The target was a MogA/MoaB family molybdenum cofactor biosynthesis protein from Peptoniphilus: MSYTYSVLTASDRRALDGLEDLGGQKVMAVMARHGYTRLSYHVVEDDKAKIEAHLRAMVDEGANVIITTGGTGFAKRDVTPEATRAVIDKEAPGLAELMRYESYKITPHAMLSRQVCGIAKDSIIINLPGSVKAIEENLDVVLPLLSHGIDLILGAPEDHTFHGDHTTRTTEDKVST

The starting design was a 67-residue minibinder: QRNFDDEDDAEDLFEDLKDLNELLDEGYDKEIIERTARAVINMLKNVRDREMYERALEVYEEIMARV

Here is the predicted structure of the unmutated complex.
């Protein structure tokens, strides 16, 4: 099964000043290696309303995963988390917490990221920082979880009921069902 | 063209520049790296912190020797 994704880079320097979007290119390279199909890619200014409009359009396009880069820090024009919160129906705070926690092991500056993850209709939205290195590091954290998350959003999971193992004791026992 | 003497913007650009060396180690397209490095150093040329600019020039020269 091929999941789809879209990319939104929030950066005044990339949108207005023509700086090459190496971060967006890294996202696309990583997602392609994991078998995802791109639906769209856009670069936008660090402007809340413009970011919201693009996110809503990507949700309406039916992207399974929407990845943003940039605009997650403490600077006045960093508003990607606020735009994301305006679009999502449900927060997915565990994904953002895991990305920050794992990134903290690499640099304490990770704790200054205001990344948000959430669900809008049938899409998972994931905020990434703007640094190319950090993008790959953060994606490596969440990608192992995304296919299952997408399946849960799109339909009934096979089995989410808690059930104990019926295995008998010890490693020498018979394999349980 | 925006004013690039804001210290917050300059620090982010300097970090972007430093990342380019690591991207070269990872086999990124040298033409794209060269183009990006030239744009970044040009955006930094009027930064108030002249010591940071001199350090950025050192990183820039290191990158350019590799492309």
């Amino acid at each position: 099964m091929s999941y789809t994704y879209s990319v939104l880079t929030a950066s005044d320097r990339r949108a207005l000043d023509g700086l090459e979007d190496l971060g967006g290119q890294k996202v696309m390279a990583v997602m392609a290696r994991h078998g995802y199909t791109r639906l769209s890619y856009h670069v936008v200014e660090d402007d809340k309303a413009k970011i919201e409009a693009h996110l809503r359009a990507m949700v309406d396009e039916g992207a399974n995963v929407i990845i943003t880069t940039g605009g997650t820090g403490f600077a006045k024009r960093d508003v990607t988390p606020e735009a994301t919160r305006a679009v999502i129906d449900k927060e997915a705070p565990g994904l953002a917490e895991l990305m920050r926690y794992e990134s903290y092991k690499i640099t304490p500056h990770a704790m200054l990221s205001r990344q948000v993850c959430g669900i809008a209709k049938d899409s998972i939205i994931i905020n990434l920082p703007g640094s190319v290195k950090a993008i790959e590091e953060n994606l490596d954290v969440v990608l192992p979880l995304l296919s299952h998350g997408i399946d849960l959003i799109l339909g009934a999971p096979e089995d989410h009921t808690f059930h104990g193992d019926h295995t008998t004791r010890t490693t020498e026992d018979k394999v349980s069902t | 063209q925006r004013n690039f003497d804001d210290e917050d913007d300059a620090e982010d650009l300097f970090e972007d520049l430093k990342d380019l060396n690591e991207l070269l180690d990872e086999g990124y397209d040298k033409e794209i790296i060269e183009r990006t490095a030239r744009a970044v150093i040009n955006m930094l040329k009027n930064v108030r912190d002249r010591e940071m600019y001199e350090r950025a020039l050192e990183v820039y020269e290191e990158i350019m020797a590799r492309v």

The site combined the target's charged R13, R14, D17, E20, K26, K133 and E136 with its polar S131 and hydrophobic L19, L22 and V132. All structures and outcomes here were computed, not measured. Below, residues belong to the binder unless assigned to the target, and each trial began from the incumbent, the best design so far.

The binder bearing L13Q and R35M was predicted to engage the target less tightly than the incumbent. L13 in helix 1 had rested against target R13, and R35 in helix 2 had formed a salt bridge with target E20. No reliable pose emerged, so lost packing and lost charge both remained possible causes.

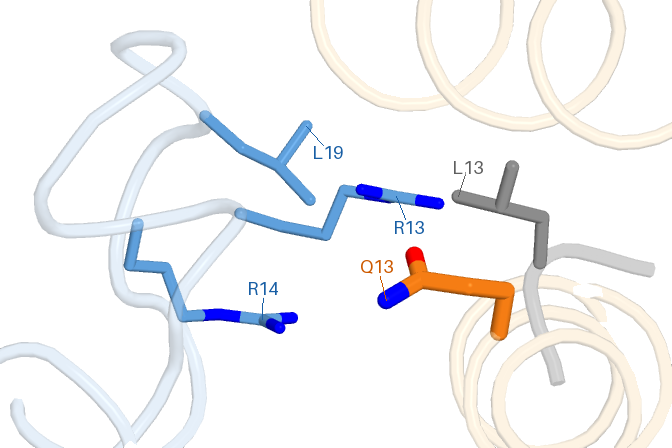
L13Q near target R13, R14 and L19, with the old side chain gray, the new one orange and target residues blue. Throughout, dashed lines are the polar contacts of just the one model drawn; only those that persist from model to model count as bonds in the text.

With D19V, E22Q and V40I, the modelled complex seemed more loosely bound. In helix 1, D19 had hydrogen-bonded to target S131 and E22 had paired with target K133; in helix 2, V40 had met target L19. The variant's placement was uncertain, but removing the carboxylates plausibly hurt.

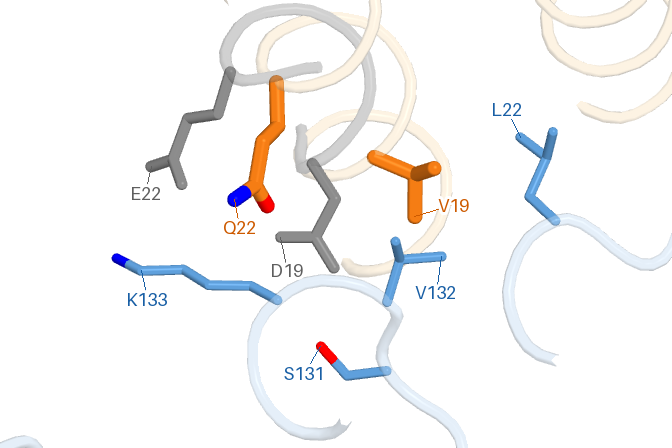
D19V and E22Q on the earlier pose, near target S131, V132 and K133.

With R2K installed, the design was predicted to be a roughly equivalent binder, and the incumbent stayed. This N-terminal loop arginine had paired with target D17 while lying near target R13 and R77. Lysine kept no stable contact, so lost attraction and relieved repulsion may have cancelled.

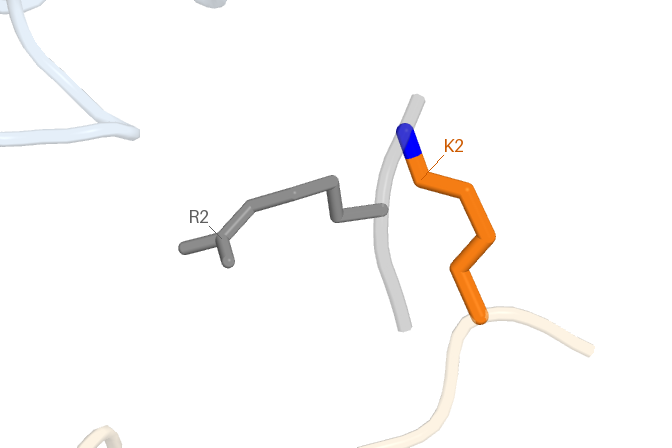
R2K, with the old binder laid onto the new pose.

The sequence containing L13R and D16H was computed to bind more loosely. It had no dependable pose, but charge offered a likely reason: helix 1 gained a cation where leucine had met target R13, and lost the acid paired with target R14.

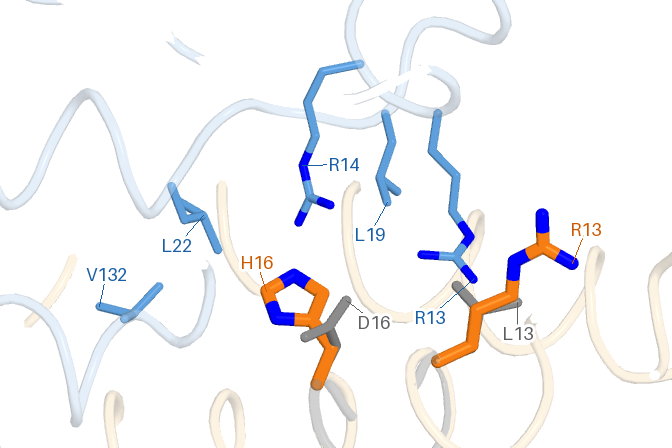
L13R and D16H on the earlier pose, near target R13 and R14.

The binder bearing D19E, E22K and A39E was expected to engage less tightly than the incumbent, and could not be placed reliably. Lysine may have repelled target K133, formerly E22's partner. Alternatively, the longer E19 may have missed target S131, or charge at position 39 in helix 2 may have ill suited target L19.

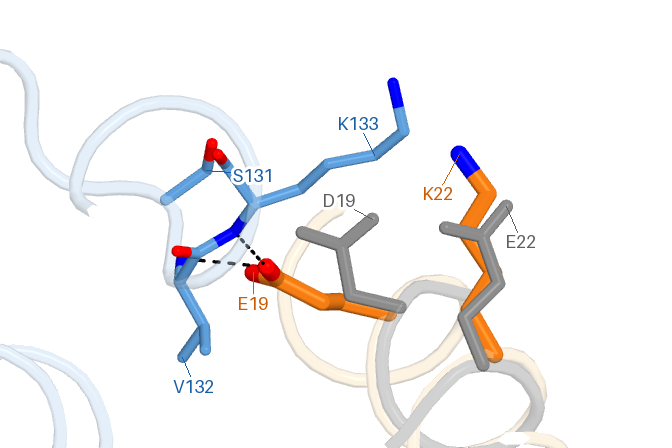
D19E and E22K near target S131, V132 and K133.

With L20V, the modelled complex seemed about as tightly bound, and the swap was not kept. Both side chains only grazed target L22 from helix 1, suggesting that leucine's extra bulk contributed little.

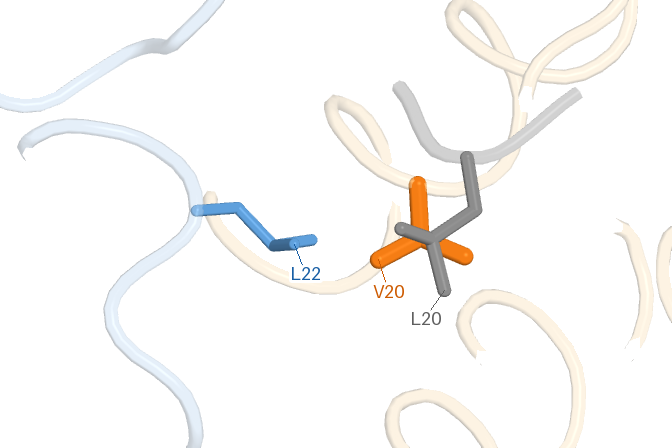
L20V beside target L22.

With Q1M, F4Y and L20A installed, the design was predicted to be a superior binder and became the incumbent. Loop residue F4 had lacked a stable partner, whereas Y4 lay against target R13 and hydrogen-bonded to target D17. M1 stayed unengaged and A20 still grazed target L22, which I33 now contacted. Tyrosine was a plausible contributor, though not isolated.

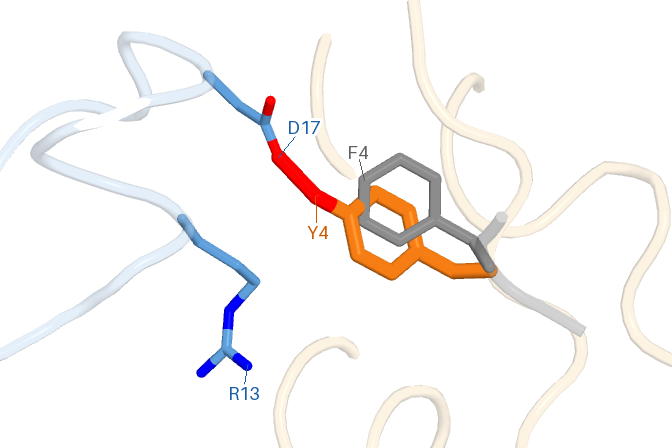
F4Y near target R13 and D17.

The sequence containing Y4F, D12Q and I33V was computed to bind more loosely. Phenylalanine still met target R13 but lacked the hydroxyl for target D17. Q12 in helix 1 lost a marginal contact with target R13, and the shorter V33 in helix 2 no longer reached target L22. Any of these losses could have mattered.

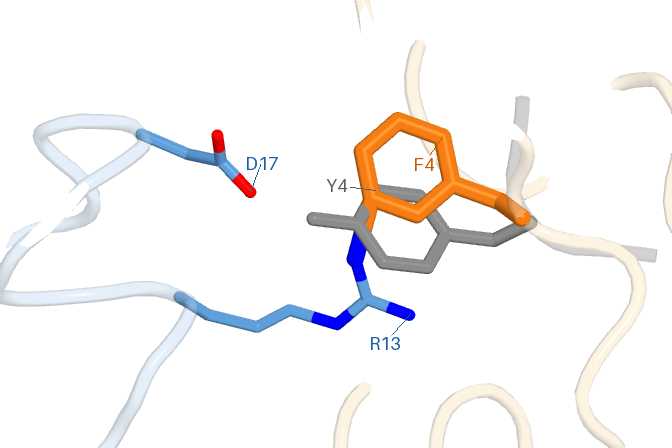
Y4F near target R13 and D17.

The binder bearing R2Y, A20L and I33W was predicted to engage far less tightly than the incumbent, with no trustworthy pose. R2 had paired with target D17, and I33 had leaned on target L22. Since leucine at position 20 had been tolerated earlier, the bulky aromatics were the likelier culprits.

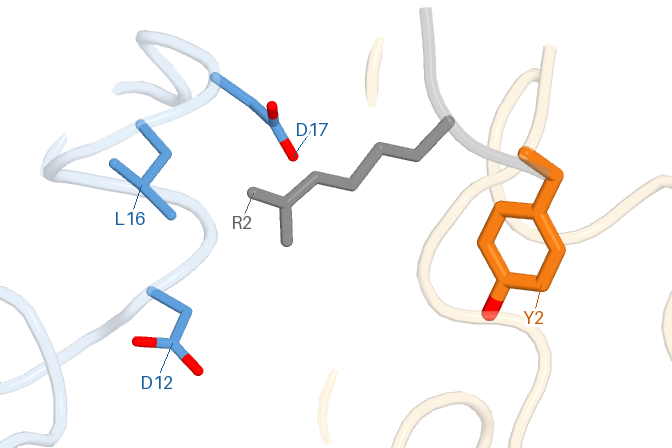
R2Y near target D12, L16 and D17.

With A20W and L23V, the modelled complex seemed more loosely bound. In helix 1, tryptophan now pressed against target L22, while position 23 left it, keeping target V132 and adding target K133. I33 and T36 also lost target L22, suggesting that the large ring displaced its neighbours.

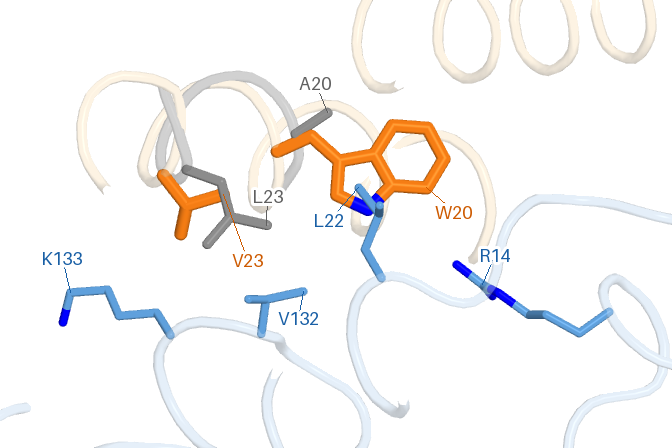
A20W and L23V in the new pose, near target L22, V132 and K133.

With D8E, T36N and N42R installed, the design was predicted to be an inferior binder. Positions 8 and 42 had no lasting contacts before or after. N36 in helix 2 kept target L22 and added target E20, but V40 left target L19 and E15 left target S131, perhaps outweighing that gain.

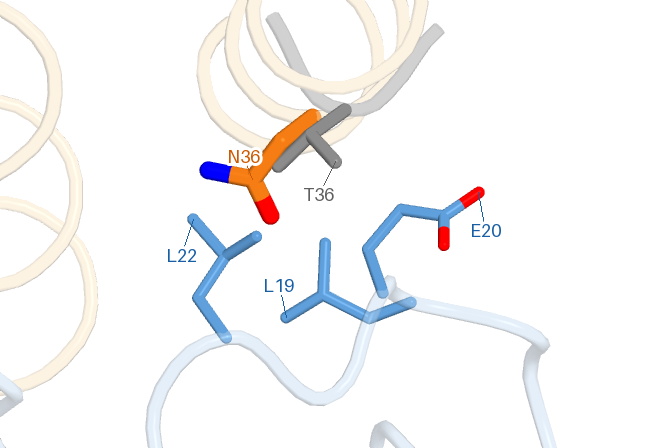
T36N near target L19, E20 and L22.

The sequence containing R2N, I32K and R35H was computed to bind more loosely. N2 let go of target D17. In helix 2, K32 added a salt bridge to the existing packing against target E20, while H35 lost its own and merely brushed target G18. The relocated bridge apparently did not compensate.

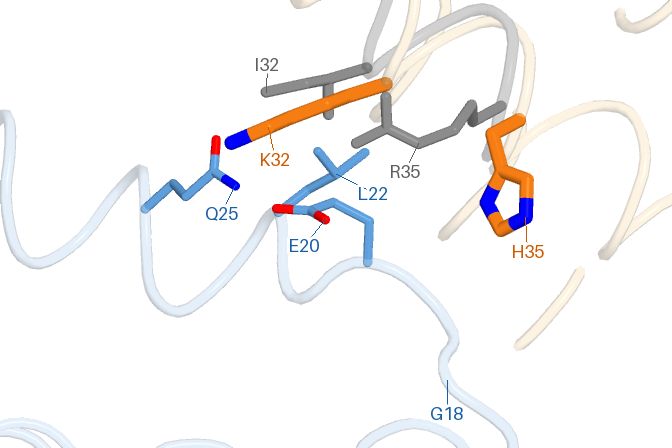
I32K and R35H near target G18, E20, L22 and Q25.

The binder bearing L23M and T36D was predicted to engage more tightly and replaced the incumbent. M23 kept target L22 but released target V132, and D36 touched target E20 as well as target L22. Loop residue Y28 gained target Q25 and A29. Better packing may have offset placing an acid beside target E20, though neither swap was tested alone.

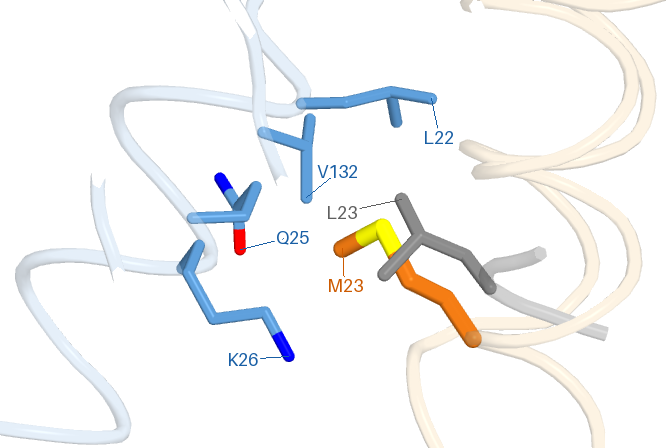
L23M near target L22, Q25, K26 and V132.

With D16N, A20F and M23R, the modelled complex seemed far more loosely bound and had no credible pose. All these helix 1 positions had bordered target L22, where a large ring and a charge probably fitted poorly. D16N also removed an acid near target R14.

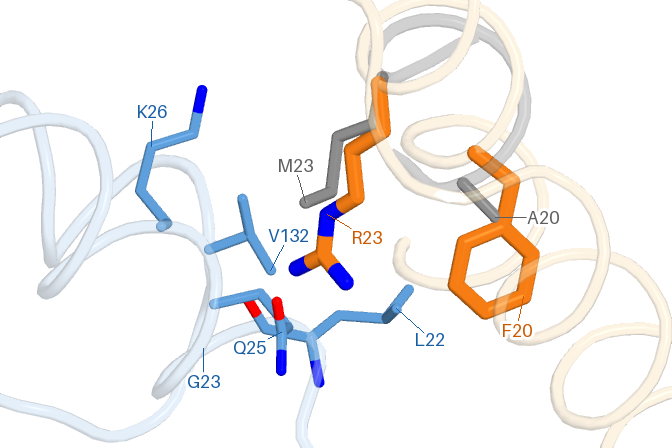
A20F and M23R on the earlier pose, near target L22, K26 and V132.

With R2F and R35I installed, the design was predicted to be a far inferior binder, its placement unresolved. R2 had only skimmed target D12 and A75, whereas R35 had packed and paired with target E20. Losing that bridge, or again putting an aromatic at position 2, could have been responsible.

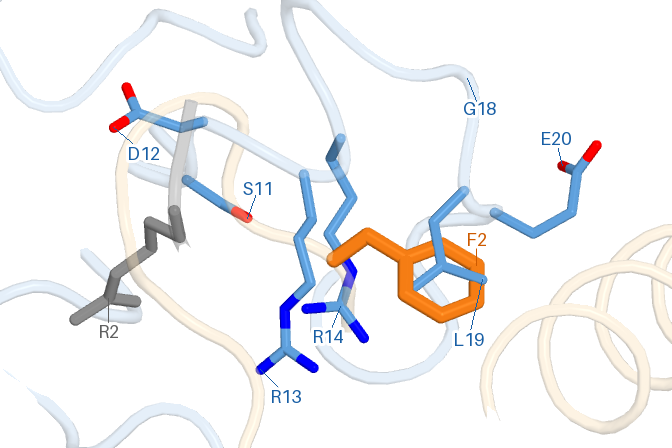
R2F on the earlier pose, near target D12, R13 and R14.

The sequence containing E22Y, M23L and E26D was computed to bind more loosely. Along helix 1, the previously unengaged position 22 now met target V132 and K133 and hydrogen-bonded to target E136, and L23 regained target V132. D26 kept the bridge to target K26 but lay near the like-charged target E136. The pose shifted, and the contacts did not clearly explain the decline.

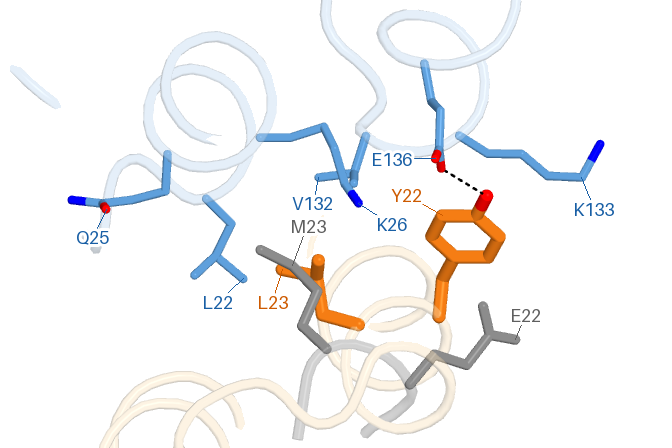
E22Y and M23L near target L22, V132, K133 and E136.

The binder bearing V59L was predicted to engage more tightly and became the incumbent. Neither residue held a target contact from helix 3, yet the pose moved, and D12 and D16 formed salt bridges with target R13. Altered internal packing may have helped. The same bridges had appeared in the preceding trial, so they alone could not explain the gain.

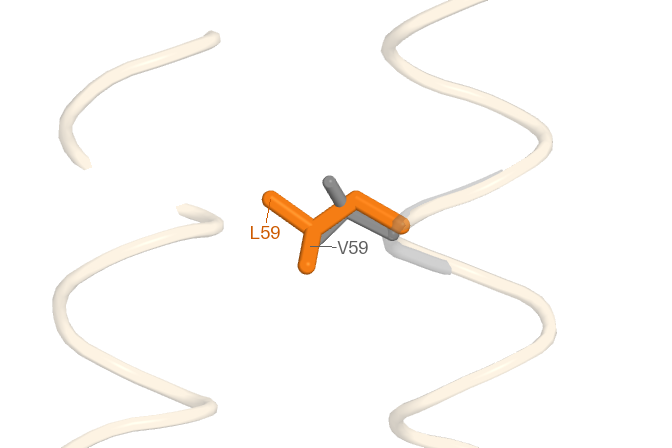
V59L, with the old binder laid onto the new pose.

With N3K, E15Q and A39L, the modelled complex seemed more tightly bound, and the swaps were kept. Loop position 3, formerly free, now brushed target R77, and Q15 in helix 1 retained target S131. L39 settled against target L19, which alanine had scarcely reached. That hydrophobic fit was a plausible but unisolated cause.

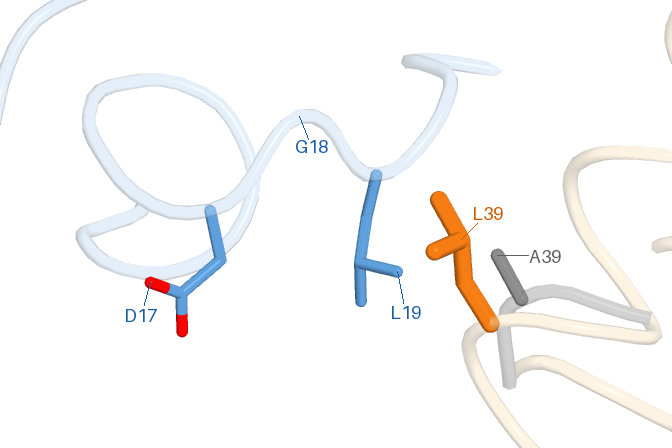
A39L near target D17, G18 and L19.

The best design carried Q1M, N3K, F4Y, E15Q, L20A, L23M, T36D, A39L and V59L, and was predicted to bind far more tightly than the start: MRKYDDEDDAEDLFQDLKDANEMLDEGYDKEIIERDARLVINMLKNVRDREMYERALELYEEIMARV

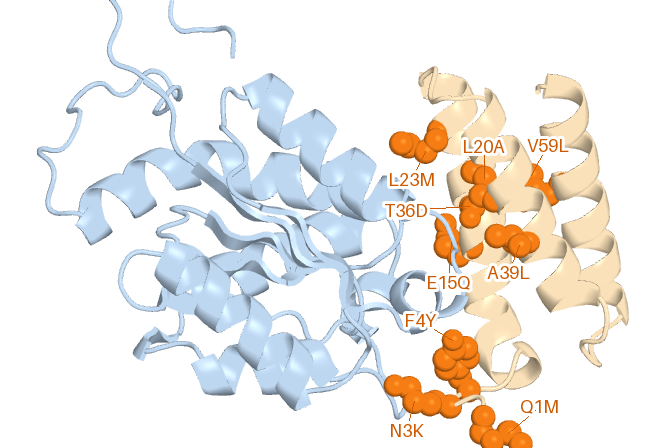
The final complex, with the target pale blue, the binder pale orange and side chains that differ from the start as orange spheres.

Overall, the predictions favored hydrophobic cover for the target's leucines: L39, V40 and M43 against target L19, and M23, Y28 and I33 around target L22, with a small residue at position 20 and leucine away from the interface at position 59. Around this centre they favored complementary polar groups: Y4 for target D17, acids at positions 6, 9 and 16 for target R13 and R14, D19 for the backbone of target V132, E26 for target K26, and R35 and D36 for the side chain and backbone of target E20, respectively. They disfavored designs that replaced R35, made position 13 polar, put aromatics at positions 2, 20 or 33, or placed charge at positions 23 or 39, although each of these cautions rested on swaps made in combination.